Side-chain swaps in a minibinder against a putative phage metallopeptidase domain

Target, a putative phage metallopeptidase domain-containing protein from the Patescibacteria group: MQKYIKNHKRGRGIVWEVAPDVKKRLSHLVTSLDISWVKPTRVFCLRSFNAKTHAIARIWGLGKIWQGVLQVEAAYIVEVISEKYDKLPEVEKDKVILHEITHIPRNFSGALAPHIRRGPRNFHRKLEVLVAQYFRSLK

Starting binder, 72 residues: SLREIADKMMEVVKKAIAEGKNHEKEFNKLQKEANKAIKEESKTDDSDEFENLAMNVKMFSKLAKDVFKKLQ

This is the structural model for those sequences.
Amino acid sequence: MQKYIKNHKRGRGIVWEVAPDVKKRLSHLVTSLDISWVKPTRVFCLRSFNAKTHAIARIWGLGKIWQGVLQVEAAYIVEVISEKYDKLPEVEKDKVILHEITHIPRNFSGALAPHIRRGPRNFHRKLEVLVAQYFRSLK
Amino acid sequence: SLREIADKMMEVVKKAIAEGKNHEKEFNKLQKEANKAIKEESKTDDSDEFENLAMNVKMFSKLAKDVFKKLQ
Repeated sequence: MQKYIKNHKRGRGIVWEVAPDVKKRLSHLVTSLDISWVKPTRVFCLRSFNAKTHAIARIWGLGKIWQGVLQVEAAYIVEVISEKYDKLPEVEKDKVILHEITHIPRNFSGALAPHIRRGPRNFHRKLEVLVAQYFRSLK
Repeated sequence: SLREIADKMMEVVKKAIAEGKNHEKEFNKLQKEANKAIKEESKTDDSDEFENLAMNVKMFSKLAKDVFKKLQ
């Protein structure tokens, strides 16, 4: 008599854990590229499992209501999606994390900088130049 | 719900600051409840609104510890 093996697909919740490797990488990129407006001590780095996004990484800012309650300056979380990020080559990991850093505005407000394609072109060009400069230096 | 717990967590921090008194024990109880709610609710809720709330609760919890260290 063949035994039934129940293969129950259960809804899996998202699990987040501290990502010290992402923190080290982020801190190295900020230092190497002299990204002076990013305060690494106020950027938390997490790794998620079972996230449903197509993104490889995401960034989150502390909302204004929460900042008001704490009477503190802003903070950010950089999240990597373990299933997509962990397998990347080191150069690709750098590209992913640097991209998320570019969303942190110069005033470090807890908001995210939009992609302004029609606004101040200097901001977008500075970011593009910074990224290109970094990857040239890796050779 | 995570929203209800988050509101209570905010009220505890507001109370602690207003009174100048450390309410960390009350906050830690709510933080444990929030972590449990995040785990359970994330099984069926993958909306941007839920994930943003969960991330803000996590950041708030870490930063609230610094507030409590400055109080009695």

The site had two adjoining, largely hydrophobic parts: a strand surface bearing target W16, F44, L46, W60 and I77, and a helix bearing target W66, V69 and L70. Binder helix 3 lay across both, helix 1 met the target helix, and helix 2 reached the stretch from target G11 to W16. All structures and outcomes here were computed, and none was confirmed by experiment.

Variant 1 made the binder swaps A6V, N52E and M55G in the starting design, and ranked far lower. A6 had touched target W66, N52 had touched target W60, and M55 had sat among target W16, L46, W60 and I77. No reliable binding pose emerged. Glycine probably emptied that patch and loosened helix 3, though its effect was not isolated.

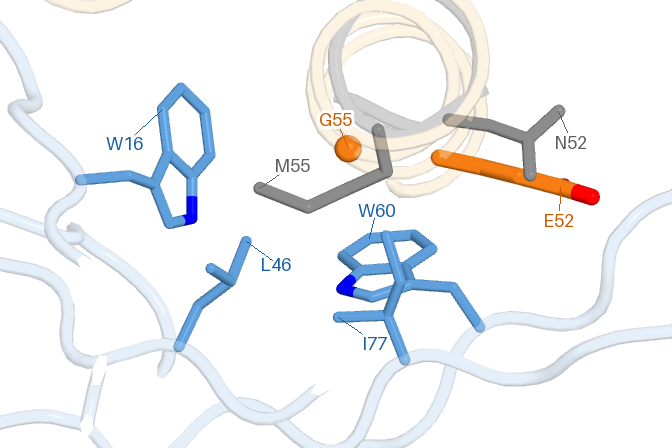
M55G and N52E near target W16, L46, W60 and I77, with old side chains gray, new ones orange and target residues blue. These views use one predicted model apiece and draw its polar contacts as dashes; the text counts only contacts that most of the models share.

With E51P and V67I in variant 2, the modelled interface deteriorated sharply. Binder E51 had formed a salt bridge with target R58 and rested on target I14 and W60, of which proline kept only W60. Binder I67 met target L70 more fully than valine had, but the pose shifted and binder D46 left target K52. The missing bridge or proline's strain on the helix may have been responsible.

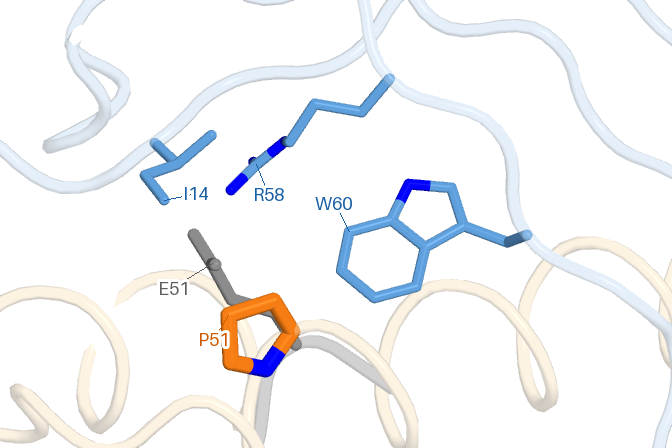
E51P beside target I14, R58 and W60.

Variant 3, D46Q with L63F, came out far behind in the prediction. Binder position 46 stayed against target K52. The new ring kept leucine's partners, target F44 and L70, and added target R42, L62 and A75, so its wider reach may have reflected crowding.

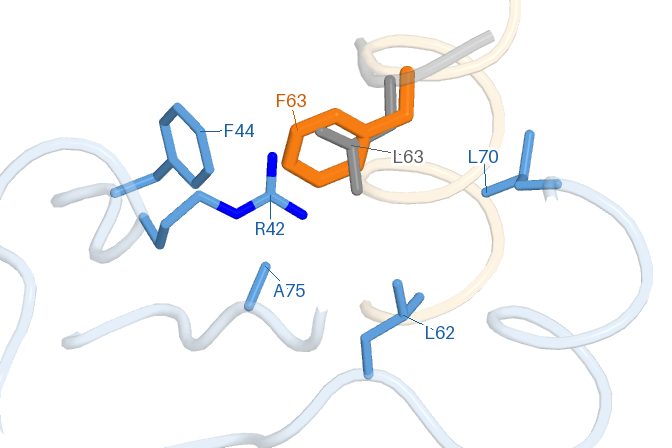
L63F among target R42, F44, L62, L70 and A75.

Variant 4 combined I17T, K43H and M59E, and predicted binding was greatly reduced. I17 had met target Q71, K43 had met target G11 and G13, and M59 had reached target G61, L62, A75, Y76 and I77. The binder could no longer be placed with confidence, plausibly because burying glutamate in that nonpolar recess was costly.

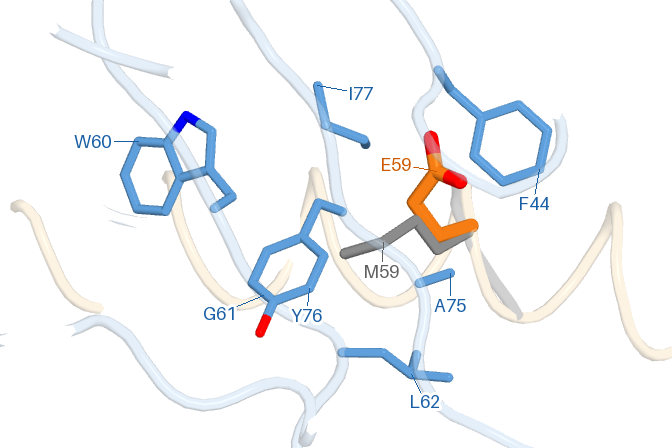
M59E laid onto the earlier pose, near target G61, L62, A75, Y76 and I77.

N56V, M59I and L63V, in variant 5, made the modelled interaction much weaker and left the pose uncertain. Binder N56 had hydrogen-bonded to the backbone of target G63, which a valine side chain cannot do. Three new beta-branched residues may also have destabilized helix 3 where it faced target F44, L62 and L70.

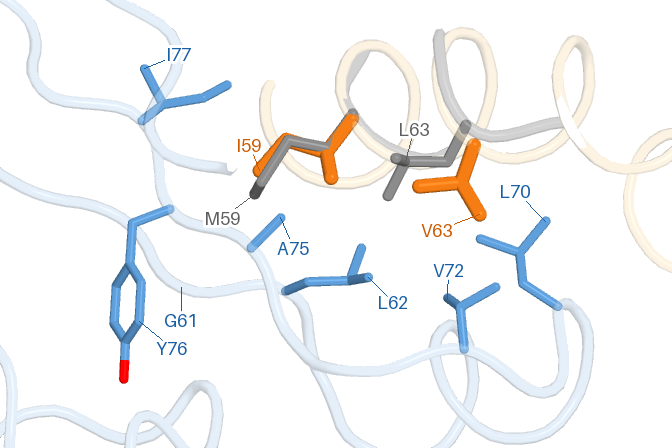
M59I and L63V laid onto the earlier pose, near target L62, L70, A75 and I77.

Variant 6 carried E51F and N52W and ranked lower. Binder F51 added target W16 but gave up the bridge to target R58, while W52 extended from target W60 to G61. Binder N56 gained a hydrogen bond to target W66. The extra aromatic contact apparently did not make up for leaving the arginine without its partner.

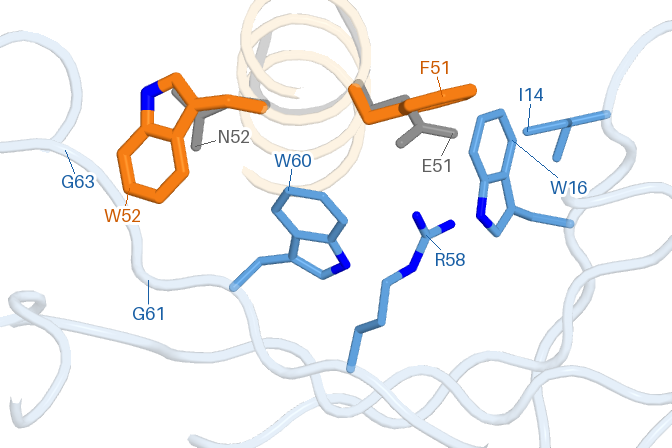
E51F and N52W near target I14, W16, R58, W60 and G61.

A6G, M10R and F60P put variant 7 far behind in the prediction, with no dependable pose. All three original residues had lain against target W66, with M10 and F60 also covering target V69. The swaps probably stripped hydrophobic cover from the target helix, and both glycine and proline tend to destabilize helices.

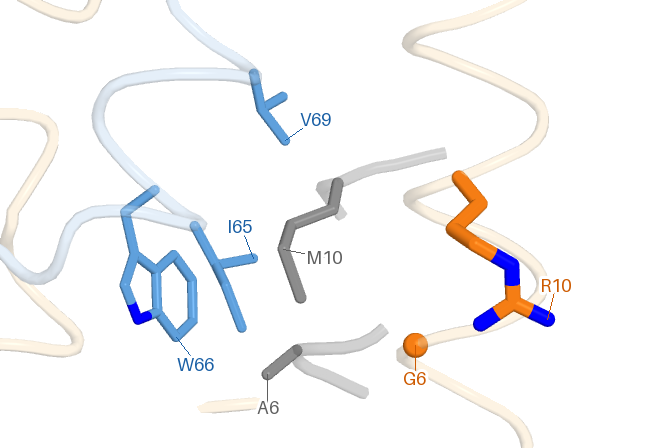
M10R and A6G laid onto the earlier pose, beside target I65, W66 and V69.

Variant 8 paired M59V with L63H, and the modelled interface deteriorated greatly. Binder V59 kept target L62 and I77 and gained F44, but no longer reached G61, A75 or Y76. Binder H63 still met target F44 and L70, while binder K62 lost target F44. A polar ring may have suited those nonpolar neighbours poorly, but either swap could have contributed.

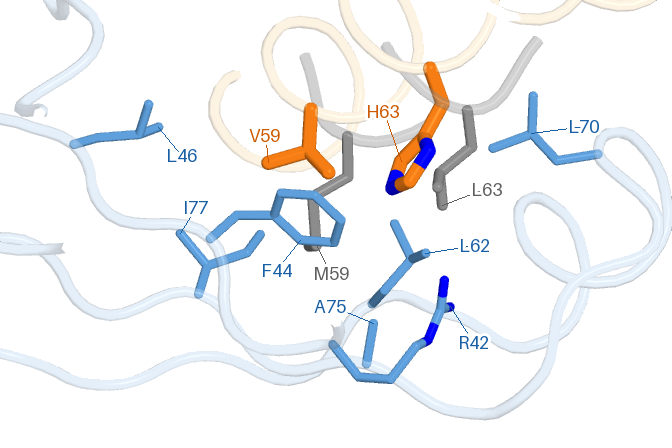
M59V and L63H among target F44, L62, L70 and I77.

For variant 9, V13Y with S42M, predicted binding was much reduced and no pose was trustworthy. V13 had rested on target V69, and S42 had hydrogen-bonded to the backbone of target I14. Both replacements were bulkier, and methionine lacks serine's hydroxyl, so crowding and a lost bond were plausible causes.

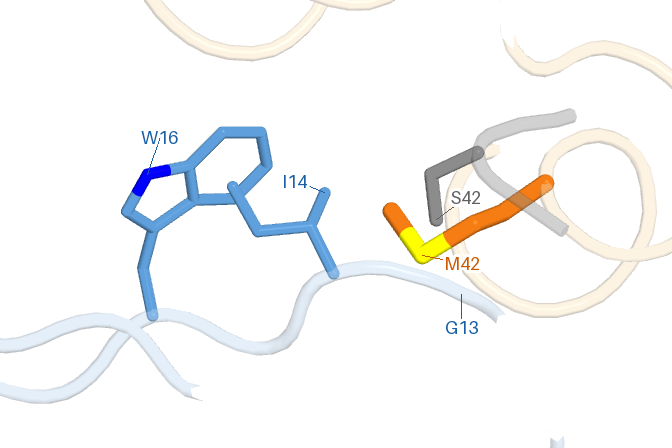
S42M beside target G13, I14 and W16.

Variant 10 introduced L53F, F60D and V67R and ranked far lower. L53 had touched target W66, F60 had covered target W66, V69 and L70, and V67 had only grazed target L70. The binder's placement became uncertain, perhaps because two new charges faced a hydrophobic surface.

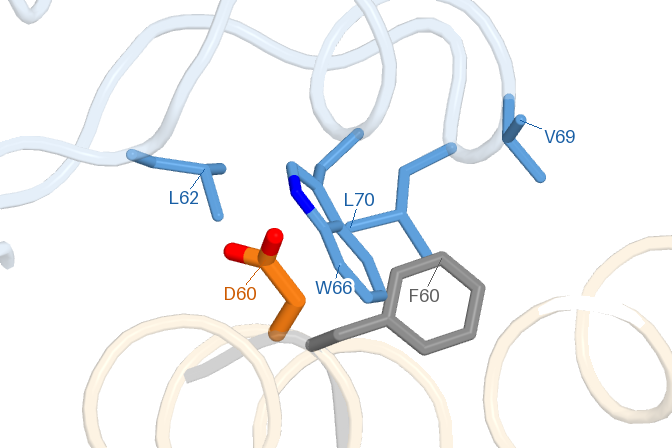
F60D laid onto the earlier pose, near target L62, W66, V69 and L70.

With K14Q and M55P, the modelled interaction of variant 11 got much weaker, and no clear pose remained. K14 had leaned on target V69. Proline removed the methionine that had met target W16, L46, W60 and I77, and probably distorted helix 3 as well.

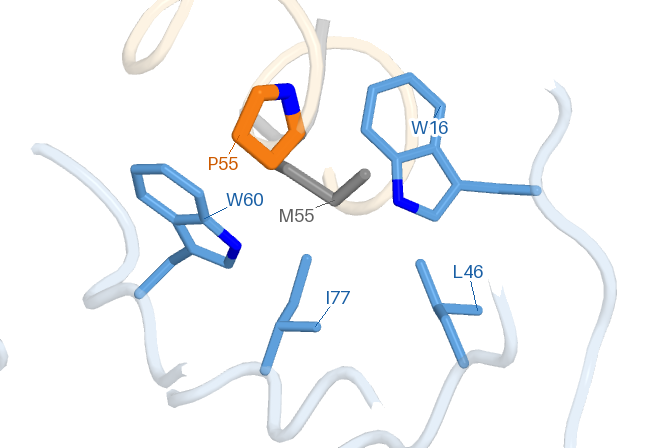
M55P among target W16, L46, W60 and I77.

Variant 12 combined A6V, M55V and M59V, and the modelled interface improved. Binder V6 stayed on target W66, V55 kept target W16, W60 and I77 but not L46, and V59 settled on target F44 and I77. Binder N56 gained a hydrogen bond to target W66, and binder M10 reached target I65. Shorter hydrophobic side chains may have let helix 3 sit closer. All three swaps were carried forward in the current lead. Since V59 was tolerated here, H63 became the likelier problem in variant 8.

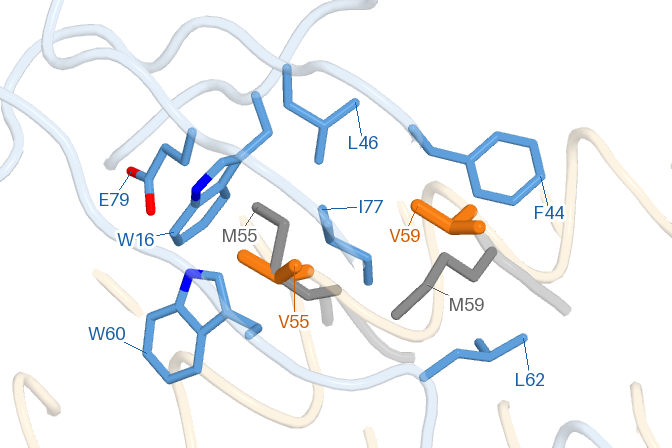
M59V and M55V near target W16, F44, L46, W60 and I77.

Adding N52I, N56R and L63R left variant 13 far behind the current lead in the prediction, without a credible pose. N52 had touched target W60, and N56 had hydrogen-bonded to target W66 and the backbone of target G61 and G63. Arginine was probably too long for that network, and too polar to replace leucine against target F44 and L70.

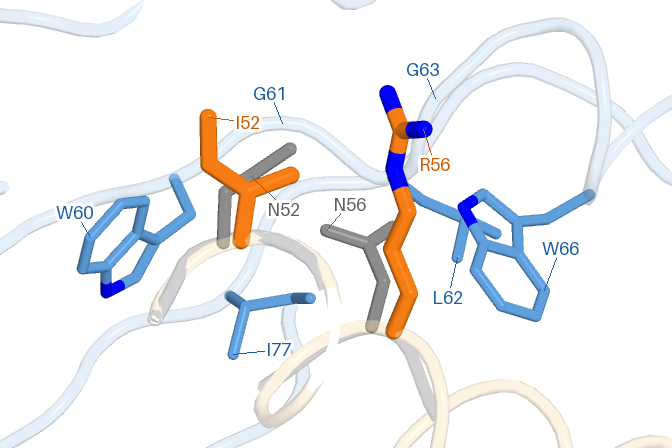
N56R and N52I laid onto the earlier pose, near target W60, G61, G63 and W66.

Variant 14 made V6A and E51Q, and predicted binding was improved. The restored alanine still touched target W66. Glutamine replaced the salt bridge to target R58 with a hydrogen bond, kept target W16 and W60 and added I14, while binder K58 gained a bond to the backbone of target W16. A neutral polar partner thus seemed sufficient for the arginine, though the two swaps were not separated. This became the current lead.

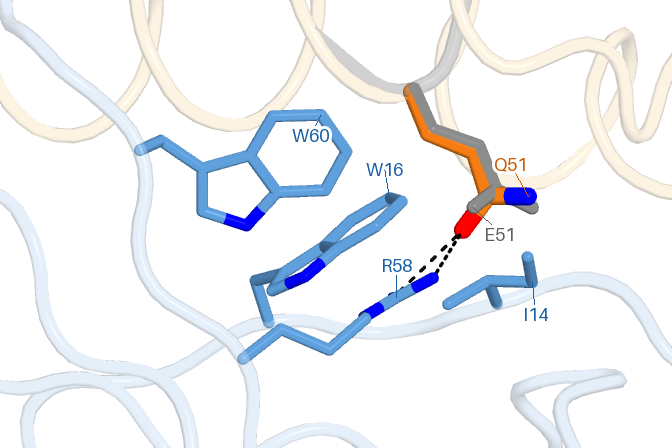
E51Q beside target I14, W16, R58 and W60.

V55M with K58I, variant 15, ranked lower than the current lead. Methionine added target I77 and E79 to valine's contacts. Isoleucine touched target W16 and L46 but lacked lysine's hydrogen bond to the W16 backbone. Binder N56 also lost its bond to target G61, and binder Q51 left target W60, suggesting that the added packing disturbed its surroundings.

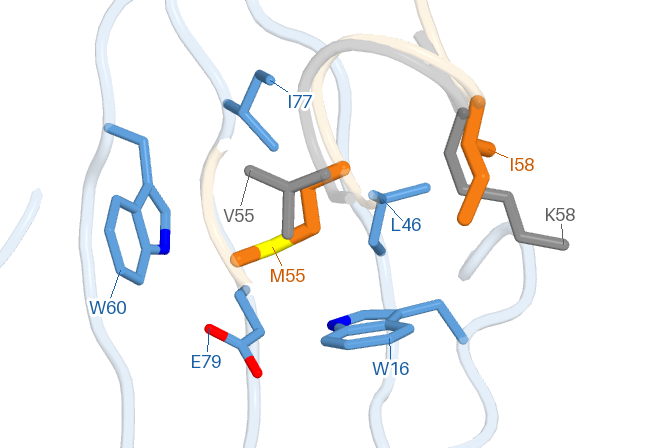
V55M and K58I near target W16, L46, W60, I77 and E79.

In variant 16, T44I and V59M made the modelled interaction weaker. Binder T44 had rested on target R10, whereas isoleucine found no consistent partner. Methionine added target L62 to F44 and I77, but binder Q51 lost target W16 and binder V55 lost target L46. The longer side chain may have nudged helix 3, although the loss at binder position 44 could also have mattered.

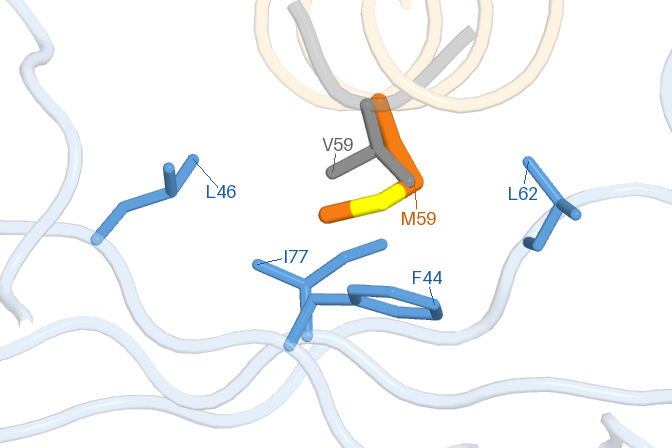
V59M among target F44, L46, L62 and I77.

Variant 17 paired K39R with N56Y and came out far behind in the prediction. Binder K39 had lain on target V15, while arginine only brushed target G13. Tyrosine kept the bond to the backbone of target G61 and reached target I77, but lost the bonds to target G63 and W66. Binder A6 also left target W66, so the ring may have wedged the helices apart.

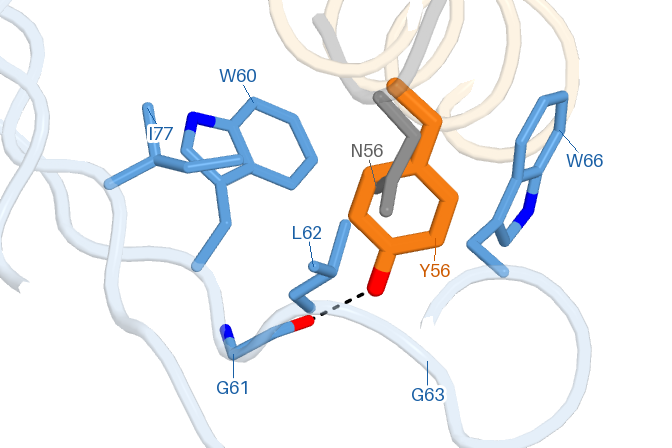
N56Y near target G61, L62, G63, W66 and I77.

The best design overall was variant 14, which ranked far higher than the start and differed from it by E51Q, M55V and M59V. Its interface was predicted with confidence.

Final binder: SLREIADKMMEVVKKAIAEGKNHEKEFNKLQKEANKAIKEESKTDDSDEFQNLAVNVKVFSKLAKDVFKKLQ

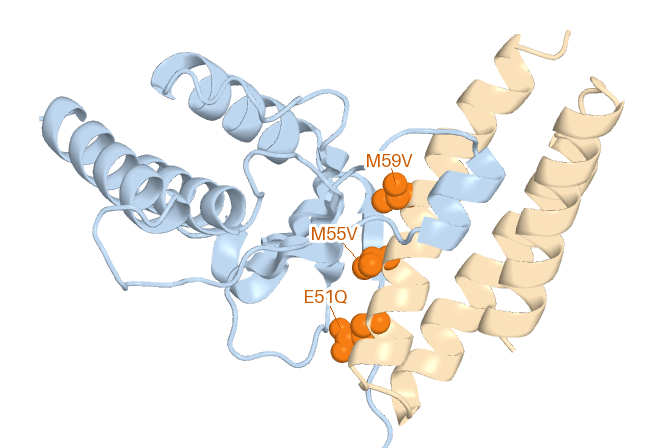
The final complex, with the target pale blue, the binder pale orange, and E51Q, M55V and M59V as orange spheres.

The predictions favored an interface carried by binder helix 3, with compact hydrophobic residues at 55 and 59 over the target strands. Designs with valine at both ranked highest, though these swaps always came with others. The preferred polar residues were glutamine at binder 51 for target R58 and asparagine at binder 56 for target G61, G63 and W66, supported by binder S42 and K58 bonding to the backbone of target I14 and W16. Binder M10, F60 and L63 supplied nonpolar cover for target W66, V69, L70 and F44.

The predictions disfavored variants with proline or glycine in helix 3, charges at binder 10, 59, 60 or 63, rings at 63, or bulky replacements at 42 and 56, all judged from combined swaps. Against this target, a close fit that preserved the hydrogen bonds appeared to matter more than touching additional residues.